Biochemist: Our target is a Crp-type helix-turn-helix domain protein from Corynebacterium glutamicum: MQQHPTSTVEQRVAAALQHLDAKLGQIRQDGSSLLQVRLRRDDVAGMAGTTVESASRAMARMKKTGVIDSGREWIAITNHQALADLVAGL

The starting antibody Fv is: VH: QVQLVESGGGVVKPGGSLRVSCVVSGFTFSDYDMHWVRQAPGKGLEWVSSIDEDGDDINYAESVKGRFTISRDNAKNSLYLQMNSLRAEDTAVYYCARLALGTSPSYRESPWGQGTLVTVSS VL: QAVVTQPPSVSGAPGQRVIISCTGSGSNSGRVYLVHWYQQLPGTAPKLLIYGNSNRASGVPDRFSGSKSGTSASLAITGLQAEDEADYYCQSIHLSGVVVFGGGTKLTVL

Computed backbone of the complex, before any changes:
């Protein structure tokens, strides 16, 4: 995995989630994508090239702003455009 | 019987310092982000600062950055705001609050304190 | 910086419907994803009405409702009552962690 030298942790975590969505995402009737696997936070941290703590903080902010939702064994992408904007640094 | 009680407000001269505090009861303080929100007399709400559960994620409004410091002591159920280099524009009621931040049912409650008045005048 | 804009005032007669808007503007127009609404009665701290665009807070009557379309969110109050006379604020949070309140809307019940 090649990281952009100016990308933020938030951008890299968003890109990791977008990649997982493409591979594992199941589109719901409301247009959200559900990642219904035992997705561990250290897996996202590894894909984003960051610490578990930093990845967890980025995901918490994404949840607080409505980009994602999550529970014990699932993550949902609730606003795909917002996730794409985050990847782009917008 | 949720309570957020601010204290430490008062009158201070421009350039001075003041520390306001908030003591929380009735919910598990360490589970929540906490916020300071201020309201100048006759004006609207202005967010000031936030701190997450562990104190790892701290944010400030641009108008106070470099002058104000938020902190928390989870063992004392207390939130603090240290205000330095105070200006007349900082005159406001300062509220301690737990803001709505997402879609989780835990946000059905957004308790605020009564506020503490800070007046910056010569 | 993130900005949301509200009308400074609205009015309605008892029993009528009013709508208060909250619009993201400038560089943050596409980044106002969730909007929350607060009511502030004179001399009191704000009280949450709506969270996450459309969810009613505890104890809030169903004549208060929220919605969002694109960059604009709305608080609708139906069956307007004298007790609804208050200031209303929308609030959002930017991905940077910065919280934004609208300038507030004074509702007058005629």
């Amino acid at each position: 995995m090649q990281q952009h030298p100016t990308s933020t942790v938030e951008q890299r975590v968003a890109a990791a989630l977008q990649h997982l969505d493409a591979k594992l995402g199941q589109i719901r009737q409301d247009g959200s994508s559900l990642l219904q696997v035992r997705l561990r936070r250290d897996d996202v941290a590894g894909m984003a090239g960051t610490t578990v703590e930093s990845a967890s903080r980025a995901m918490a902010r994404m949840k607080k702003t409505g980009v994602i939702d999550s529970g014990r064994e699932w993550i949902a992408i609730t606003n795909h455009q917002a996730l794409a904007d985050l990847v782009a640094g917008l | 019987q949720v309570q957020l009680v601010e204290s430490g407000g008062g009158v201070v001269k421009p350039g001075g310092s003041l520390r306001v505090s908030c003591v929380v009861s009735g919910f598990t303080f360490s589970d929540y982000d906490m916020h300071w929100v201020r309201q100048a007399p006759g004006k609207g709400l202005e967010w000031v600062s936030s701190i997450d559960e562990d104190g790892d994620d701290i944010n400030y409004a641009e108008s106070v950055k470099g002058r104000f410091t938020i902190s928390r002591d989870n063992a004392k159920n207390s939130l603090y705001l240290q205000m330095n280099s105070l200006r007349a524009e900082d005159t406001a009621v300062y509220y301690c609050a737990r803001l709505a931040l997402g879609t989780s049912p835990s946000y059905r409650e957004s308790p605020w304190g009564q506020g503490t008045l800070v007046t910056v005048s010569s | 910086q993130a900005v949301v804009t509200q009308p400074p005032s609205v009015s309605g007669a008892p029993g009528q419907r009013v709508i208060i808007s909250c619009t993201g503007s400038g560089s943050n127009s596409g980044r106002v994803y969730l909007v929350h609404w607060y009511q502030q009665l004179p001399g009191t701290a704000p009280k949450l009405l709506i969270y996450g665009n459309s969810n009613r807070a505890s104890g809030v009557p169903d004549r208060f409702s929220g919605s969002k379309s694109g960059t604009s969110a709305s608080l609708a109050i139906t069956g307007l009552q004298a007790e609804d006379e208050a200031d209303y604020y929308c609030q959002s949070i930017h991905l940077s962690g910065v919280v934004v309140f609208g300038g507030g809307t004074k509702l007058t019940v005629l």

Where do they meet?

Structural biologist: Mainly around the target helix carrying R61, K64 and T65. Numbering is sequential along each chain, with HC marking heavy-chain residues and LC light-chain residues; unprefixed residues are the target's. HC loops face the basic side chains, while LC loops cover T65, V67, A82 and L86. The structures are models, so every effect on binding is a prediction.

Biochemist: What about HC L to I at position 101 with LC Y to I at 33?

Structural biologist: Predicted affinity falls sharply. HC L101 lies against K64, and LC Y33 covers T65, V67 and A82. Isoleucine may fit either surface poorly, but the mutant has no reliable pose to inspect.

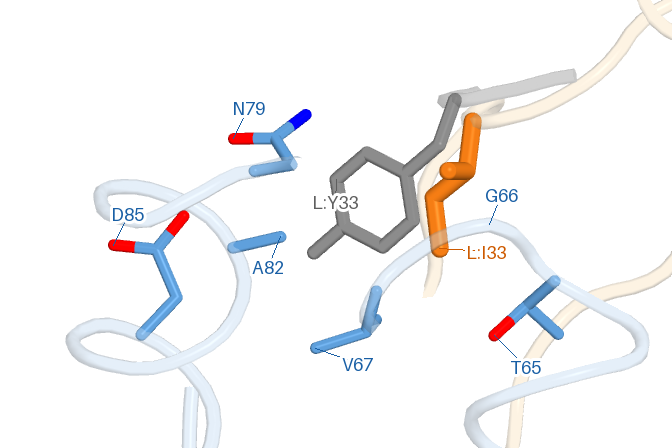
LC Y to I at 33, overlaid on the earlier pose near T65, V67 and A82, with the old side chain gray, the new orange and target residues blue. In every panel, a dashed line is a polar contact in that particular model; some don't hold up in repeat predictions, and the text doesn't count them.

Biochemist: HC D to E at 33, with LC L to T at 95 and S to L at 96?

Structural biologist: Predicted binding is far weaker, and the placement uncertain. In the incumbent, HC D33 forms a salt bridge with K64, both LC residues make backbone hydrogen bonds with R61, and LC L95 contacts M62, T65 and L86. Threonine may offer that patch too little hydrophobic surface.

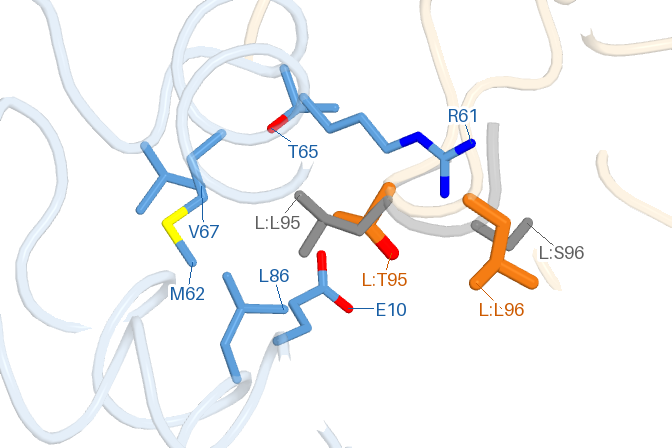
LC L to T at 95 and S to L at 96, near R61, M62 and L86.

Biochemist: HC G to S at 102 and Y to D at 107?

Structural biologist: That is a much poorer predicted binder, without a dependable pose. HC G102 only grazes K63 and K64, and HC Y107 makes no lasting contact, so the contacts don't explain it.

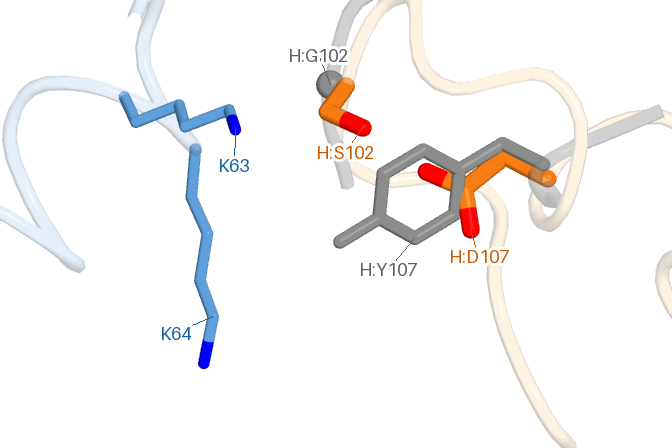
HC G to S at 102 and Y to D at 107, with K63 and K64.

Biochemist: LC R to S at 31 and L to A at 95?

Structural biologist: The pair is predicted to be very harmful, and the model cannot place it reliably. LC R31 merely brushes L90, so I suspect the loss of leucine's bulk against M62, T65 and L86.

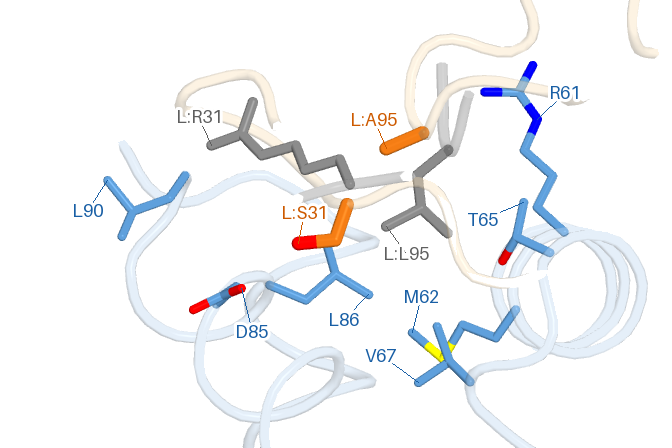
LC R to S at 31 and L to A at 95, overlaid on the earlier pose near M62, L86 and L90.

Biochemist: HC D to Y at 57 and LC Y to Q at 33?

Structural biologist: This mutant is predicted to bind far more weakly, with no trustworthy pose. It gives up both HC D57's salt bridge to R61 and the LC ring over T65, V67 and A82; either could matter.

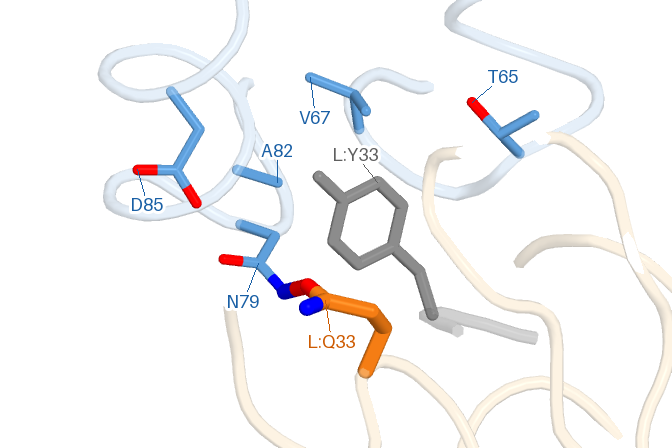
LC Y to Q at 33, near T65, V67 and A82.

Biochemist: HC L to F at 101 and LC L to I at 34?

Structural biologist: Predicted affinity falls steeply, leaving the geometry unresolved. These leucines rest against K64 and against T65 and G66, respectively. Both replacements stay hydrophobic, so shape may be the problem.

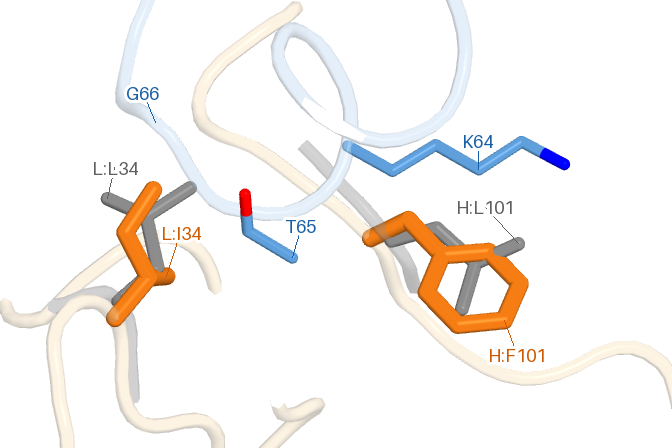
HC L to F at 101 and LC L to I at 34, beside K64, T65 and G66.

Biochemist: HC D to T at 33 and D to W at 57, plus LC S to D at 96?

Structural biologist: Predicted binding is stronger, and this becomes the incumbent. HC T33 hydrogen-bonds to K64 in place of the salt bridge, while HC E53 gains a salt bridge there. HC W57 trades charge pairing with R61 for packing, plausibly because a broad ring suits arginine's long side chain. R61 loses hydrogen bonds with HC N59 and LC position 96 but gains a backbone one with HC D56. LC Y33 leaves T65 and V67 and hydrogen-bonds to D85. No single mutation can take the credit.

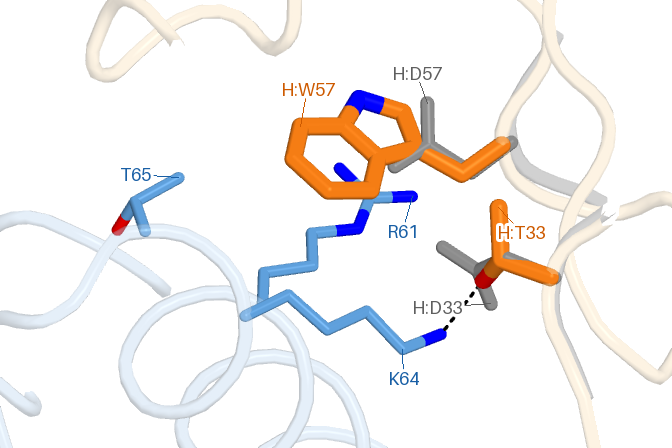
HC D to T at 33 and D to W at 57 near R61 and K64, with the old binder overlaid on the new pose.

Biochemist: HC E to W at 53 and D to Q at 56, with LC Y to W at 33?

Structural biologist: It is a far poorer predicted binder than the new incumbent, with no credible pose. The mutations remove HC E53's charge opposite K64 and the tyrosine hydroxyl available to D85, and alter the residue bonded to R61.

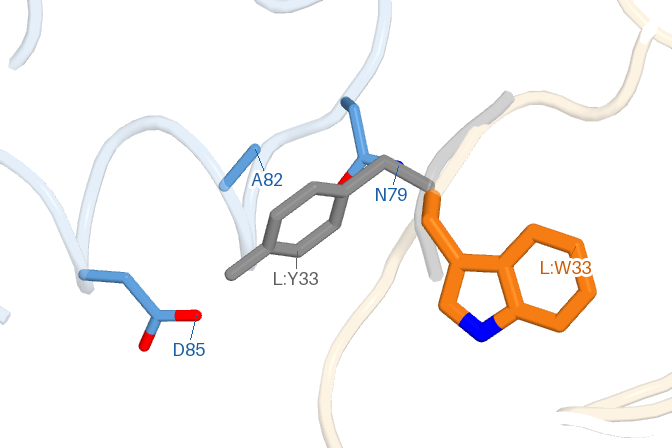
LC Y to W at 33, overlaid on the earlier pose near N79, A82 and D85.

Biochemist: HC T to Q at 33, L to E at 101 and G to A at 102?

Structural biologist: Predicted affinity falls a long way, and no pose is convincing. All three original residues meet K64: by a hydrogen bond, by packing and by a backbone-to-backbone hydrogen bond, respectively. Changing them together may disrupt the lysine's surroundings.

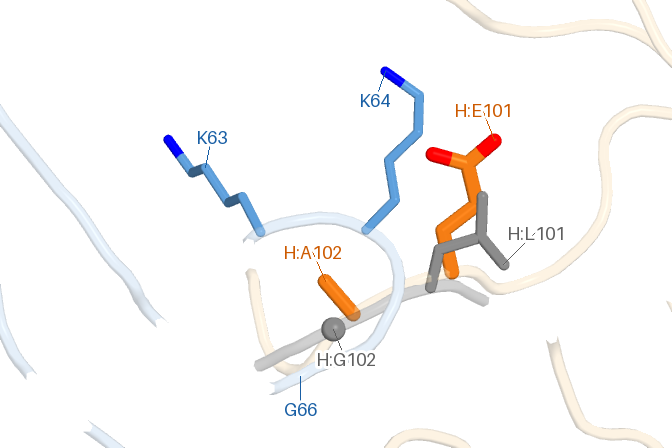
HC L to E at 101 and G to A at 102, near K63, K64 and G66.

Biochemist: HC D to P at 52 and LC Y to T at 33?

Structural biologist: Predicted binding is weaker, and the pose shifts. HC P52 lies against K64, which the aspartate only skims. LC T33 reaches N79 and Q81 instead of A82 and D85. New hydrogen bonds from HC T103 to T78 apparently don't repay those lost, along with a salt bridge, at K64 and R61.

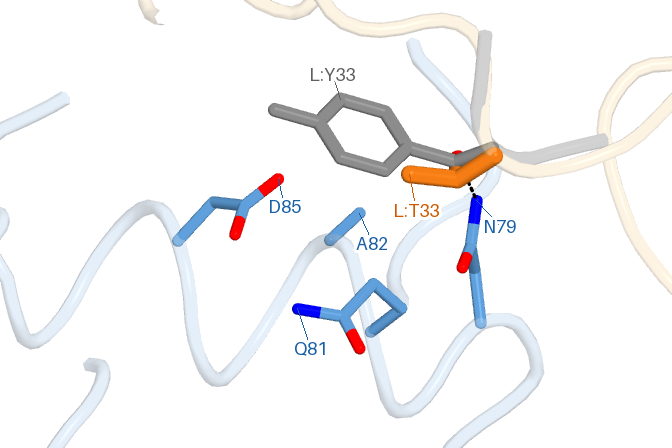
LC Y to T at 33 near N79, Q81 and D85, with the old binder overlaid on the new pose.

Biochemist: HC S to D at 104 and Y to F at 107, with LC L to I at 95?

Structural biologist: Together they are predicted to be harmful. HC D104 swaps a glancing contact with D69 for a salt bridge to K63, HC F107 loses a faint touch on K64, and LC I95 keeps leucine's contacts with D85 and L86. That leaves the decline unexplained; an added salt bridge guarantees nothing.

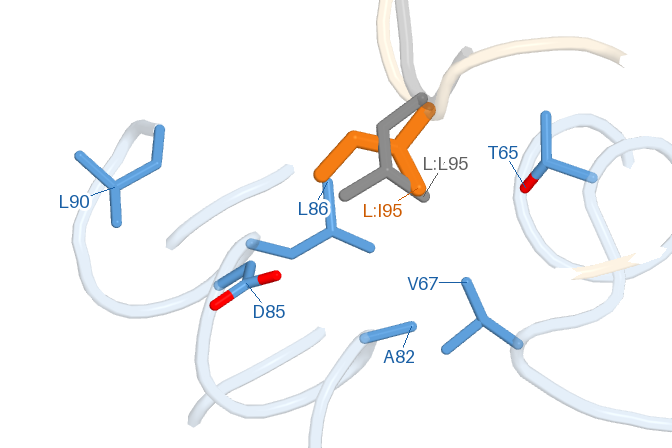
LC L to I at 95, near A82, D85 and L86.

Biochemist: HC G to A at 102 and LC L to N at 34?

Structural biologist: Predicted affinity rises, making this the incumbent. HC A102 loses glycine's backbone bond to K64, LC N34 only brushes G66 where leucine sits against it, and HC T33's hydrogen bond goes. HC W57 gains contact with T65, which may help, though the contacts explain little. This alanine also appears in the earlier triple mutant, so its companions evidently matter.

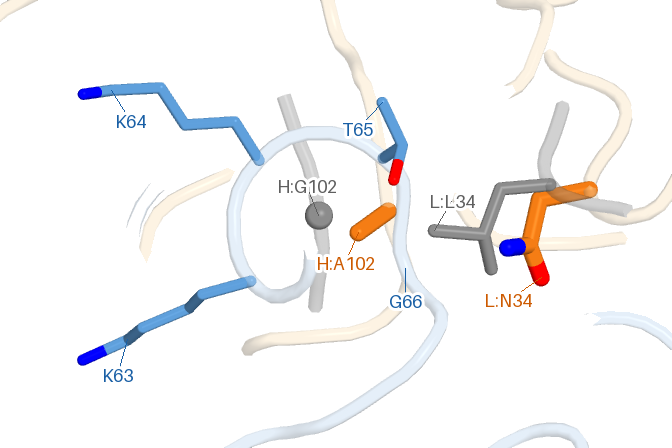
HC G to A at 102 and LC L to N at 34, near K64, T65 and G66.

Biochemist: HC Y to Q at 107 and LC H to Y at 94?

Structural biologist: This one is predicted to bind more weakly. Both positions are marginal to the interface before and after. LC N34 gains a hydrogen bond to G66's backbone, but HC D56 loses its bond with R61, suggesting an indirect effect.

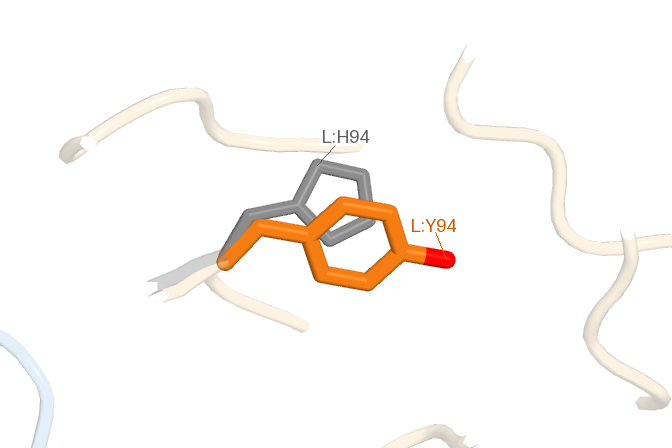
LC H to Y at 94, with no target residue close enough to draw.

Biochemist: HC D to G at 56 and LC L to P at 95?

Structural biologist: Predicted binding is much weaker. HC G56 keeps the backbone bond with R61, and LC P95 adds V67 and A82 to leucine's L86 contact, while LC Y33 leaves N79. Glycine's flexibility or proline's rigidity might unsettle the loops.

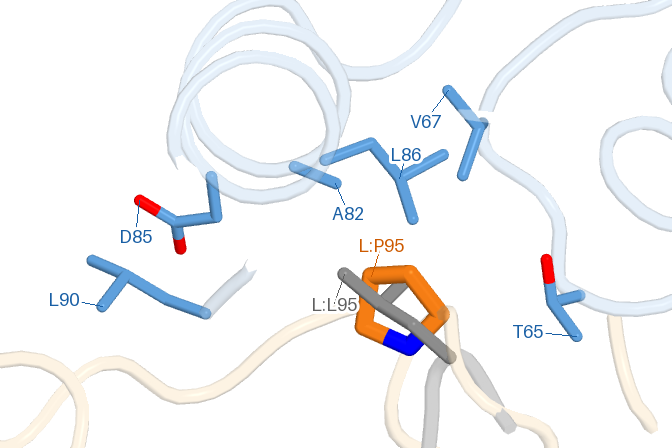
LC L to P at 95, near V67, A82 and L86.

Biochemist: HC Y to K at 107 and LC L to I at 95?

Structural biologist: Predicted affinity falls markedly, although LC I95 touches A82 and D85 as well as L86. HC K107 loses tyrosine's slight contact with K64. A positive charge may be unwelcome near that lysine, but neither mutation is tested alone.

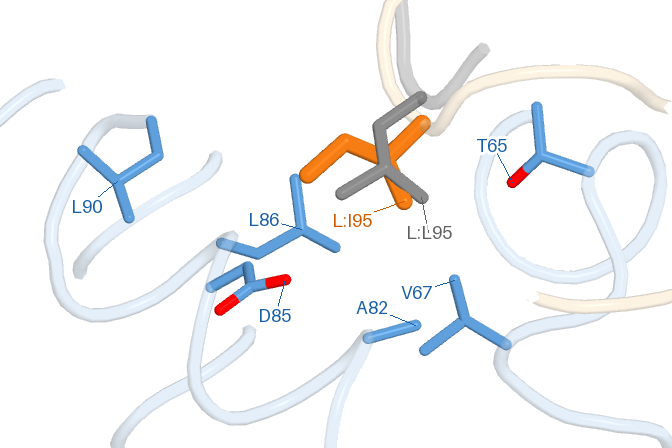
LC L to I at 95, beside A82, D85 and L86.

Biochemist: HC E to D at 53 and W to R at 57, with LC V to I at 32?

Structural biologist: That combination is predicted to be very harmful and yields no reliable pose. The shorter acid may not reach K64, and arginine puts positive charge where tryptophan covers R61, K64 and T65. LC V32 has no persistent contact to lose.

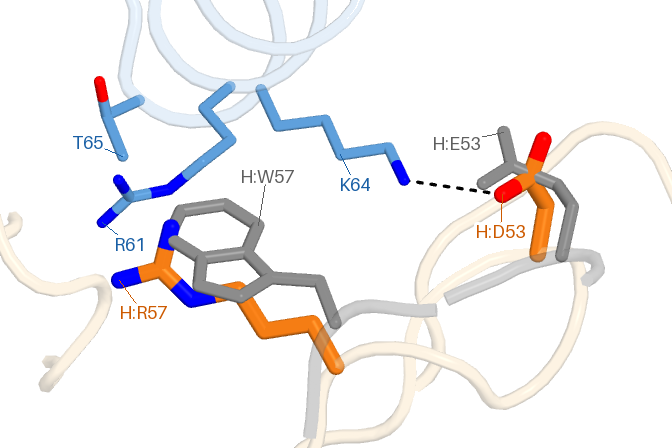
HC E to D at 53 and W to R at 57, near R61, K64 and T65.

Biochemist: HC W to D at 57 and A to N at 102, with LC L to Y at 95?

Structural biologist: It is predicted to bind much more weakly, and its placement is uncertain. Restoring aspartate sacrifices the tryptophan's broad contact, and tyrosine may crowd L86 where leucine fits. HC A102 only skims K63 and G66, so its role is unclear.

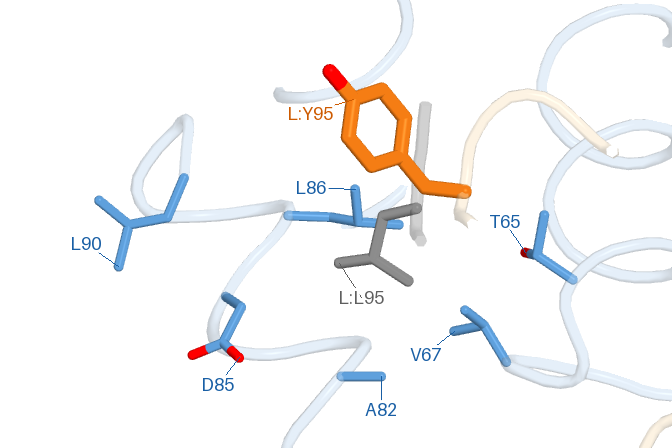
LC L to Y at 95, near V67, A82 and L86.

Biochemist: Which design is best overall?

Structural biologist: The incumbent carrying HC T33, W57 and A102 with LC N34 and D96. It has a confidently modeled interface and is a far better predicted binder than the start: VH: QVQLVESGGGVVKPGGSLRVSCVVSGFTFSDYTMHWVRQAPGKGLEWVSSIDEDGDWINYAESVKGRFTISRDNAKNSLYLQMNSLRAEDTAVYYCARLALATSPSYRESPWGQGTLVTVSS VL: QAVVTQPPSVSGAPGQRVIISCTGSGSNSGRVYNVHWYQQLPGTAPKLLIYGNSNRASGVPDRFSGSKSGTSASLAITGLQAEDEADYYCQSIHLDGVVVFGGGTKLTVL

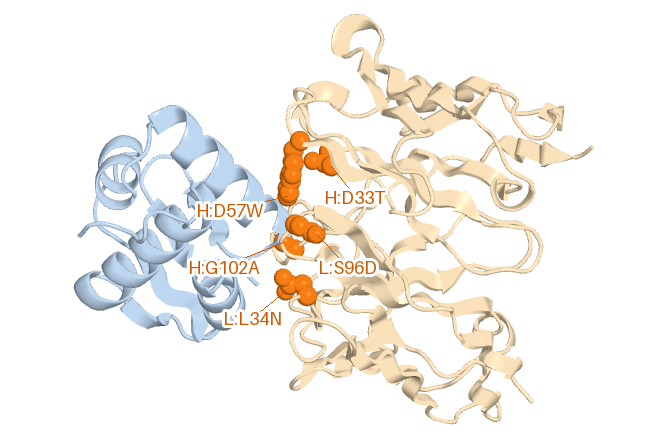
The final complex, with the target pale blue, the binder pale orange and side chains that differ from the start as orange spheres.

Biochemist: So what does this target want?

Structural biologist: The predictions favor acids at HC 52 and 53 to pair with K64, a backbone hydrogen bond between HC D56 and R61, and tryptophan at HC 57 across R61, K64 and T65. D85 takes hydrogen bonds from LC N28 and Y33 and a salt bridge from LC R31. Aliphatic LC I93 and L95 cover T65 and L86.

They disfavor a charged residue in place of HC W57, and replacing LC Y33, LC L95, HC L101 or HC Y107, even conservatively. Those mutations always come with others, so each warning is an inference. Extra contacts alone don't ensure stronger predicted binding.